# Reading the interface of a nanobody and a transcriptional regulator

The starting design is a nanobody (VHH) that lays its CDR2, CDR3 and part of its framework against a largely helical surface. That surface belongs to the target, a Eubacteriales protein annotated as "transcriptional regulatory protein, C-terminal domain protein".

Target sequence: MIHYKDILVDTAAQRVWRQGEEVHMTRTEYRLLLVLLGGSGRVFSREELLYRVWGVTVPLRTRTVDIHIARLRRKLGLRGELRAVMRKGYALKR

Starting design: EVQLLESGGGEVQPGGSLRLSCAASGFTFSSGNMSWYRQAPGKQREWVSIIGSNGKAAYAESVKGRFTISRDNAKNTLYLQMSSLRAEDTAVYYCARDQWERVGGGTIYRIYWGQGTLVTVKP

Folding the sequences together gives this model.
Amino acid sequence: MIHYKDILVDTAAQRVWRQGEEVHMTRTEYRLLLVLLGGSGRVFSREELLYRVWGVTVPLRTRTVDIHIARLRRKLGLRGELRAVMRKGYALKR
Amino acid sequence: EVQLLESGGGEVQPGGSLRLSCAASGFTFSSGNMSWYRQAPGKQREWVSIIGSNGKAAYAESVKGRFTISRDNAKNTLYLQMSSLRAEDTAVYYCARDQWERVGGGTIYRIYWGQGTLVTVKP
Repeated sequence: MIHYKDILVDTAAQRVWRQGEEVHMTRTEYRLLLVLLGGSGRVFSREELLYRVWGVTVPLRTRTVDIHIARLRRKLGLRGELRAVMRKGYALKR
Repeated sequence: EVQLLESGGGEVQPGGSLRLSCAASGFTFSSGNMSWYRQAPGKQREWVSIIGSNGKAAYAESVKGRFTISRDNAKNTLYLQMSSLRAEDTAVYYCARDQWERVGGGTIYRIYWGQGTLVTVKP
């Protein structure tokens, strides 16, 4: 079990709960969440996230990372916690 | 116990080349991602490159075309071939291993770091 504020991650069942209510997560959303949690506040560039979560190895101009960050923010209520770092990428605060 | 030991750093002139090595032990080297990061004085540690078990690699834009990541699974060794070096490449370079680990019946994502090797590109 991972606890992050009002979020509970059941890593055995791969289920996510917010304030006691289960939140549906796609495999990609779940994987992105766990990578961000494992970073312990470190900034991940979009290129790094594309590789780690989607396996993308070519320079692509895509909004896929931004879209998924927005989905995580909405589903999990991560306003200030999941932050964009200008010109660098994204970080999930410790 | 995951262990990562970088070597091959040193001083080099602008435009020069170096090859960094990372000796790995304590895990199944061939089955996951290996990465290089770097940290210049006073800066955040930044991602440089990653290579997967299938040999697919990705690079930060700042090093693309100049650096080549590779791995030798028979020797449990990760490499970074650096060429066309510039002053902004001066940093401590870290080998990293990310892996999905079973903890308490579940799986978490964790990153392990080496001690680093210093690369200095003379002005």

Residues are numbered sequentially along each chain, without an antibody numbering scheme. All structures and binding changes here are computed predictions, unconfirmed by measurement.

Target Arg52 forms a salt bridge with binder Asp98 and hydrogen bonds with binder Tyr37 and Tyr109. CDR2 gathers around target Tyr51, while Trp100 in CDR3 rests against target Arg31, Leu34 and Val35. Each candidate is made from, and compared with, the working design, meaning the best so far.

## 1. Candidate I50T

Does I50T strengthen the binder's hold on the target?

Result: Yes, predicted binding strengthens. In CDR2, Ile50 lies against target Tyr51 and Arg52. Threonine keeps the Tyr51 contact and hydrogen-bonds to Arg52, which may explain the gain. Tyr51 also trades a backbone hydrogen bond with binder Lys56 for a bond with binder Asn33. I50T is kept.

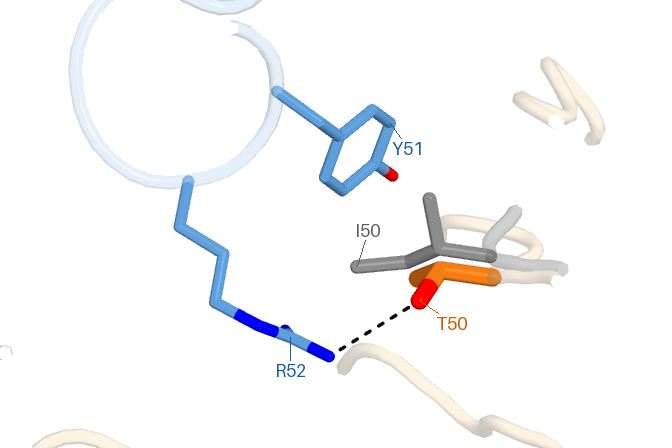
I50T beside target Tyr51 and Arg52, with the old side chain gray, the new one orange and target residues blue. Dashes in these pictures mark polar contacts in a single prediction; the description keeps to bonds found in a majority of the models.

## 2. Candidate D98Q with W100V

What happens to binding with D98Q and W100V?

Result: Predicted binding gets much weaker, and no reliable pose emerges. Glutamine lacks the charge that pairs Asp98 with target Arg52, and valine offers far less surface than tryptophan to target Arg31, Leu34 and Val35. Either CDR3 mutation could be responsible, and neither is kept.

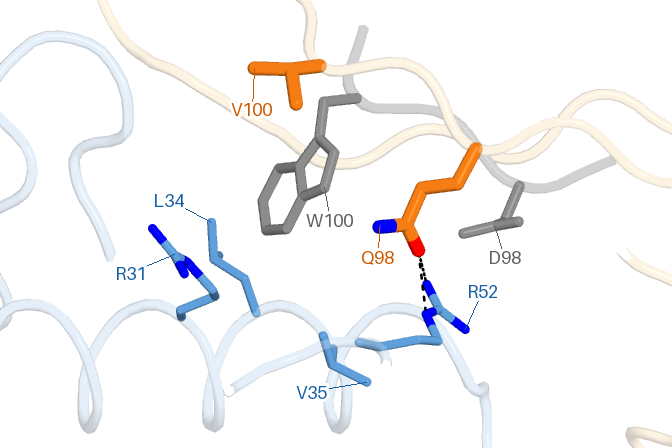
D98Q and W100V with target Arg31, Leu34, Val35 and Arg52.

## 3. Candidate G106L

Is complex formation favored or disfavored by G106L?

Result: Strongly disfavored in the prediction. Gly106 in CDR3 only grazes target Thr11 and Ala12, yet with leucine the binder cannot be placed confidently. The loop may need glycine's small size or flexibility. Gly106 stays.

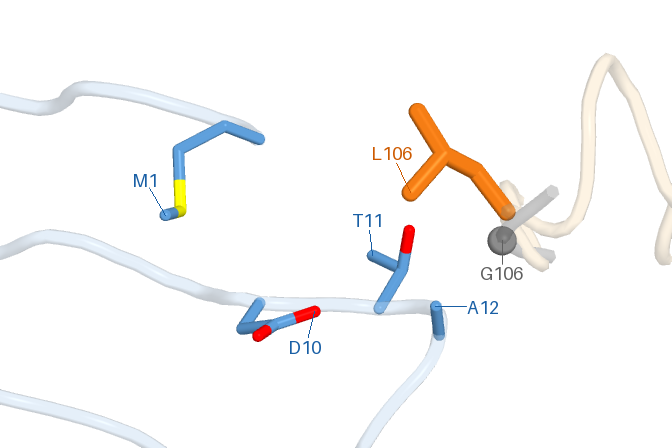
G106L with target Met1, Asp10, Thr11 and Ala12.

## 4. Candidate S35W

How does S35W look for binding?

Result: Poor; predicted binding deteriorates sharply. Ser35 in CDR1 hydrogen-bonds to target Arg52. Tryptophan removes the hydroxyl and probably crowds the arginine, and the pose becomes uncertain. Ser35 stays.

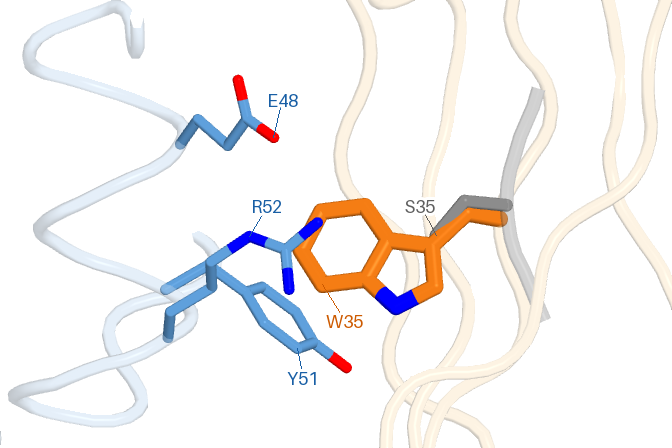
S35W with target Glu48, Tyr51 and Arg52.

## 5. Candidate A58I

Does A58I tighten the binder's grip?

Result: No, predicted binding weakens. Ala58 in CDR2 touches target Tyr51 and Thr57, and isoleucine reaches Val58 as well. Binder Asn33 gains packing against Tyr51, but binder Thr50 loses its hydrogen bond to target Arg52, and framework contacts with target Arg42 and Val43 disappear. The extra bulk may shift the binder. Ala58 stays.

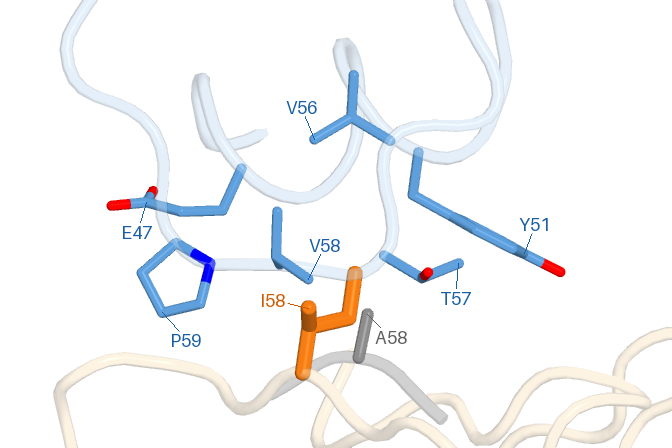
A58I with target Tyr51, Thr57, Val58 and their neighbors.

## 6. Candidate N33K

What happens to binding if we go with N33K?

Result: Computed binding gets far weaker. Asn33 in CDR1 hydrogen-bonds to target Tyr51, whereas lysine merely leans on it. A positive charge near target Arg52 may also be unwelcome. The mutation is dropped.

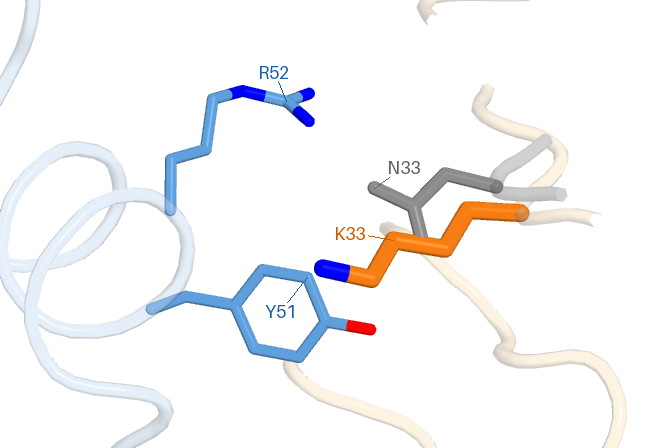
N33K with target Tyr51 and Arg52.

## 7. Candidate A58S

Does A58S favor or disfavor the complex?

Result: The complex is predicted to be heavily disfavored, and its arrangement is uncertain. Alanine's methyl group sits against target Tyr51 and Thr57. Since isoleucine also fares worse, this spot seems to want something both small and nonpolar. Ala58 stays.

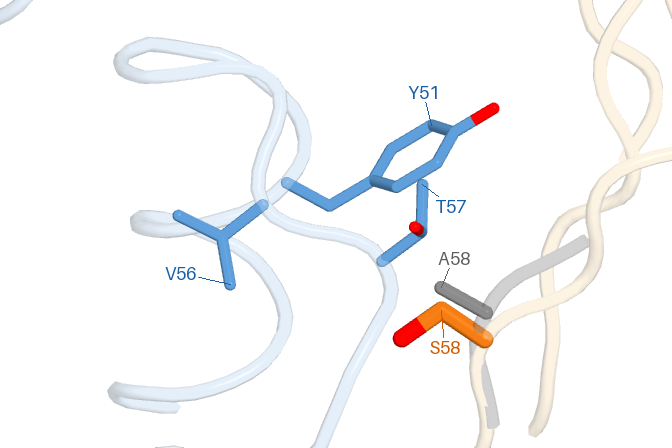
A58S with target Tyr51, Val56 and Thr57.

## 8. Candidate D98Q with Y109M

How do D98Q and Y109M look for binding?

Result: Poor; modelled binding falls steeply, with no dependable pose. Asp98's salt bridge and Tyr109's hydrogen bond both go to target Arg52, and the replacements remove the charge and hydroxyl behind them. Tyr109 also touches target Val35. D98Q is suspect after candidate 2, but it has not been isolated. Both mutations are dropped.

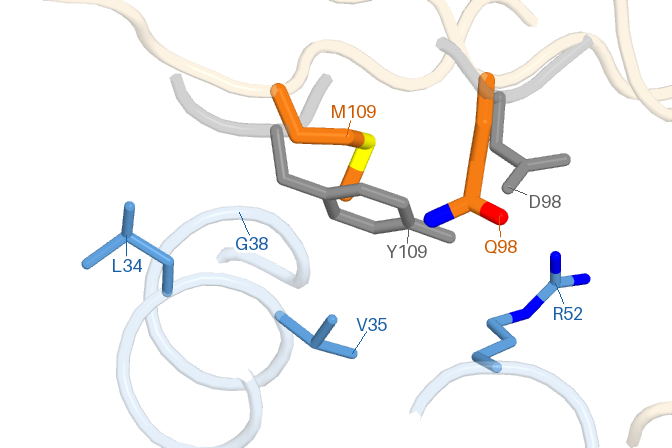
D98Q and Y109M laid onto the earlier design's pose, with target Leu34, Val35, Gly38 and Arg52.

## 9. Candidate G106N

Does G106N strengthen the hold on the target?

Result: No, binding is expected to weaken. Asparagine turns glycine's glancing contact with target Thr11 into a hydrogen bond. However, binder Thr50 loses its bond to target Arg52, binder Gln44 leaves target Val43, and binder Lys56 replaces Ala58 against target Thr57. The local gain seems to cost fit elsewhere. Gly106 stays.

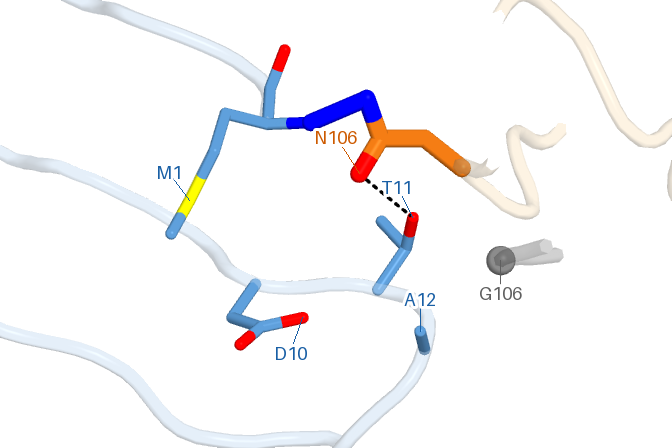
G106N with target Met1, Asp10, Thr11 and Ala12.

## 10. Candidate T50W

What happens to binding with T50W?

Result: Predicted binding gets much weaker, and the binder's placement is unresolved. Thr50 fits against target Tyr51 and hydrogen-bonds to Arg52. A space that accepts threonine or isoleucine is probably too tight for an indole ring. The mutation is dropped.

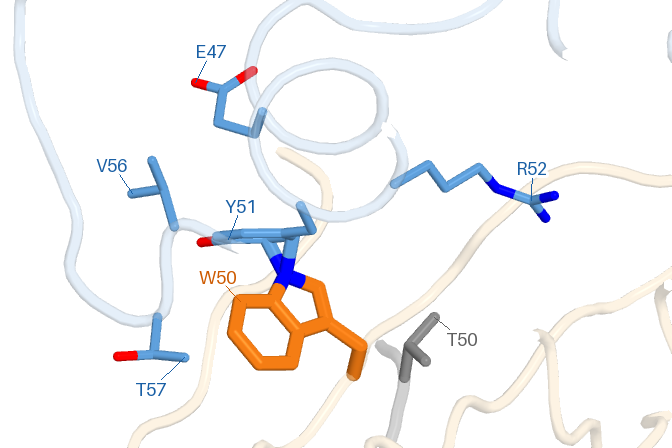
T50W with target Glu47, Tyr51, Arg52, Val56 and Thr57.

## 11. Candidate A58D

Is complex formation favored or disfavored by A58D?

Result: Strongly disfavored, as computed, with no trustworthy pose. Burying a carboxylate where alanine meets target Tyr51 and Thr57 would be costly, and nearby target Glu47 may repel it. This again suggests a small, nonpolar site. Ala58 stays.

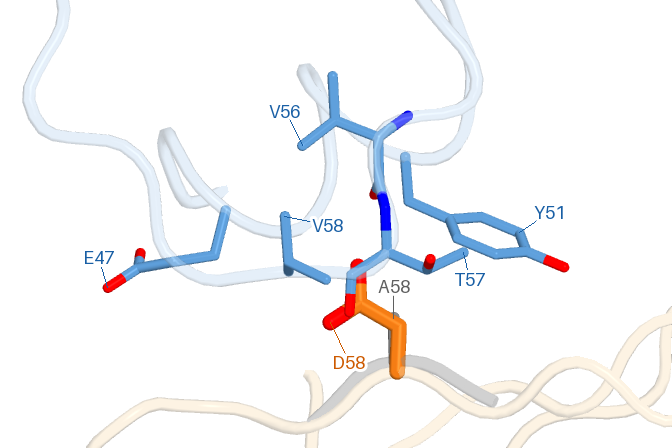
A58D laid onto the earlier design's pose, with target Glu47, Tyr51, Thr57 and their neighbors.

## 12. Candidate F29D with T107V

How does the pair F29D and T107V look for binding?

Result: Promising; predicted binding improves. Position 29 in CDR1 has no steady target contact before or after, and position 107 in CDR3 only brushes target Thr11 and Leu34 either way. Target Tyr51 regains its backbone hydrogen bond with binder Lys56 and loses the bond with Asn33, while binder Gln44 leaves target Val43. These contacts do not explain the gain, and neither mutation can be credited alone. Both are kept.

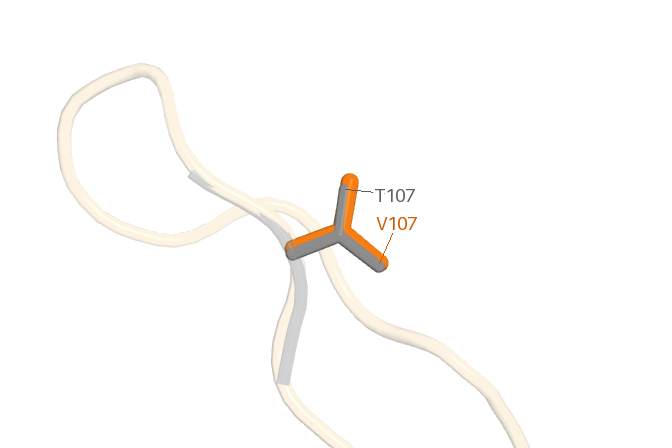
T107V, with no target residue close enough to be drawn.

## 13. Candidate G106M with Y109F

Do G106M and Y109F strengthen the binder's hold?

Result: No, predicted binding is far weaker, and the pose is in doubt. Methionine adds bulk where glycine skims target Thr11 and Ala12. Phenylalanine keeps the ring that meets target Val35 but cannot make tyrosine's hydrogen bond to Arg52. Earlier results at position 106 point toward G106M without proving it responsible. The pair is dropped.

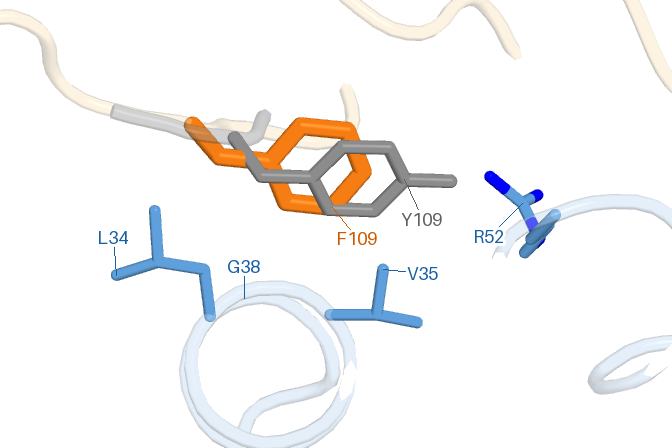
Y109F with target Leu34, Val35, Gly38 and Arg52.

## 14. Candidate N33D

What happens to binding if we go with N33D?

Result: It is predicted to improve. In the working design, Asn33 hardly reaches target Tyr51 and Arg52, whereas aspartate packs against Tyr51 and hydrogen-bonds to it. A negative charge near Arg52 plausibly helps, consistent with lysine's poor showing.

Elsewhere, binder Gly52 and Lys56 lose their backbone bonds to Tyr51, and binder Gln44 returns to target Val43. Binder Glu61 gains a backbone hydrogen bond to target Glu47, although this brings like charges together. N33D is kept.

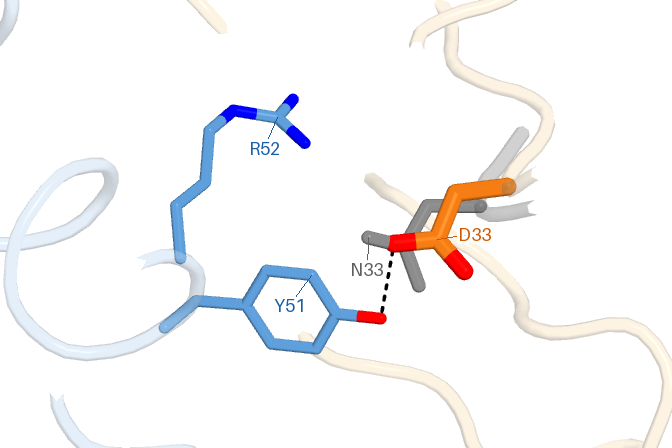
N33D with target Tyr51 and Arg52.

## 15. Candidate T50I with Y109F

Is the complex favored or disfavored by T50I and Y109F?

Result: Favored, according to the prediction. Both positions give up hydrogen bonds to target Arg52. The restored Ile50 lies against target Tyr51 and Arg52, while Phe109 leaves Arg52, keeps target Val35 and Gly38, and adds Leu34.

Binder Gly52 and Lys56 recover their backbone bonds to Tyr51, and binder Ile108 meets target Ile2. The binder's Asp33 and Glu61 hydrogen bonds and its Gln44 contact are lost. Better nonpolar packing may outweigh these losses, but the two effects cannot be separated, and threonine is preferred in the setting of candidate 1. Both mutations are kept.

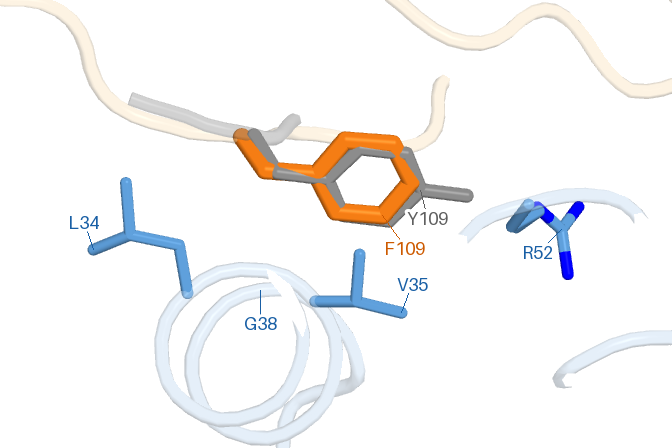
Y109F beside target Leu34, Val35, Gly38 and Arg52.

## 16. Candidate F109V

How does F109V look for binding?

Result: Poor; predicted binding deteriorates greatly. Phenylalanine spans target Leu34, Val35 and Gly38, whereas valine scarcely reaches Gly38. Target Arg52 loses its hydrogen bond with binder Ser35 and its packing with Asp98, and binder Trp100 leaves target Leu34. A new contact between binder Lys64 and target Pro59 does not compensate. The ring probably helps seat CDR3, and Phe109 stays.

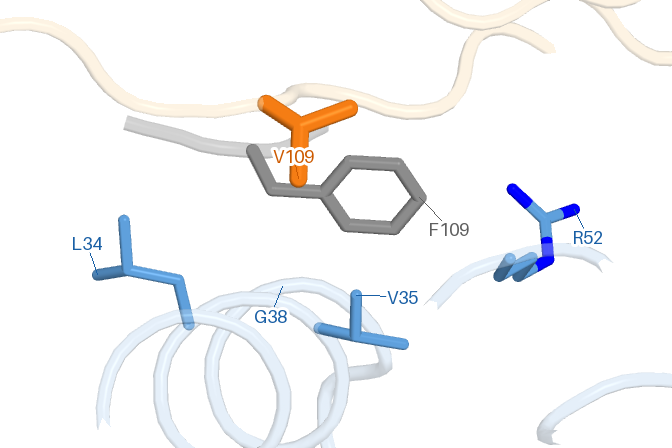
F109V with target Leu34, Val35, Gly38 and Arg52.

## What this target wants

The best design is candidate 15, predicted to bind far better than the start. It carries F29D, N33D, T107V and Y109F, with position 50 back at isoleucine.

Final design: EVQLLESGGGEVQPGGSLRLSCAASGFTDSSGDMSWYRQAPGKQREWVSIIGSNGKAAYAESVKGRFTISRDNAKNTLYLQMSSLRAEDTAVYYCARDQWERVGGGVIFRIYWGQGTLVTVKP

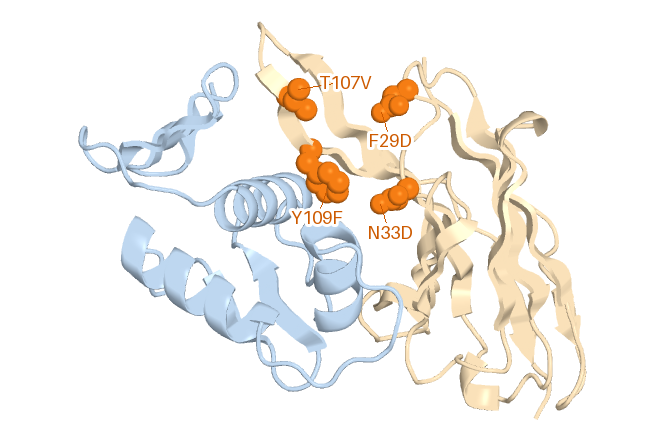
The final complex, with the target pale blue, the binder pale orange and side chains that differ from the start as orange spheres.

The predictions favor a binder built around target Tyr51 and Arg52. Binder Asp98, Ser35 and Tyr37 give the arginine a negative charge and hydrogen-bond partners. Tyr51 is flanked by binder Asp33, a modest isoleucine or threonine at 50, a small nonpolar Ala58 and the CDR2 backbone.

Against target Leu34 and Val35, the favored design places the aromatic rings of Trp100 and Phe109. Framework Tyr37, Trp47 and Trp113 together cover target Arg42, Glu47 and Glu48. Binder Asp29 and Val107 are favored as a pair, for unclear reasons.

On the binder, the predictions argue against tryptophan at 35 or 50, lysine at 33, larger or polar side chains at 58, replacing Gly106 and removing the ring at 109. They also favor keeping Asp98 and Trp100, though that evidence comes only from paired mutations.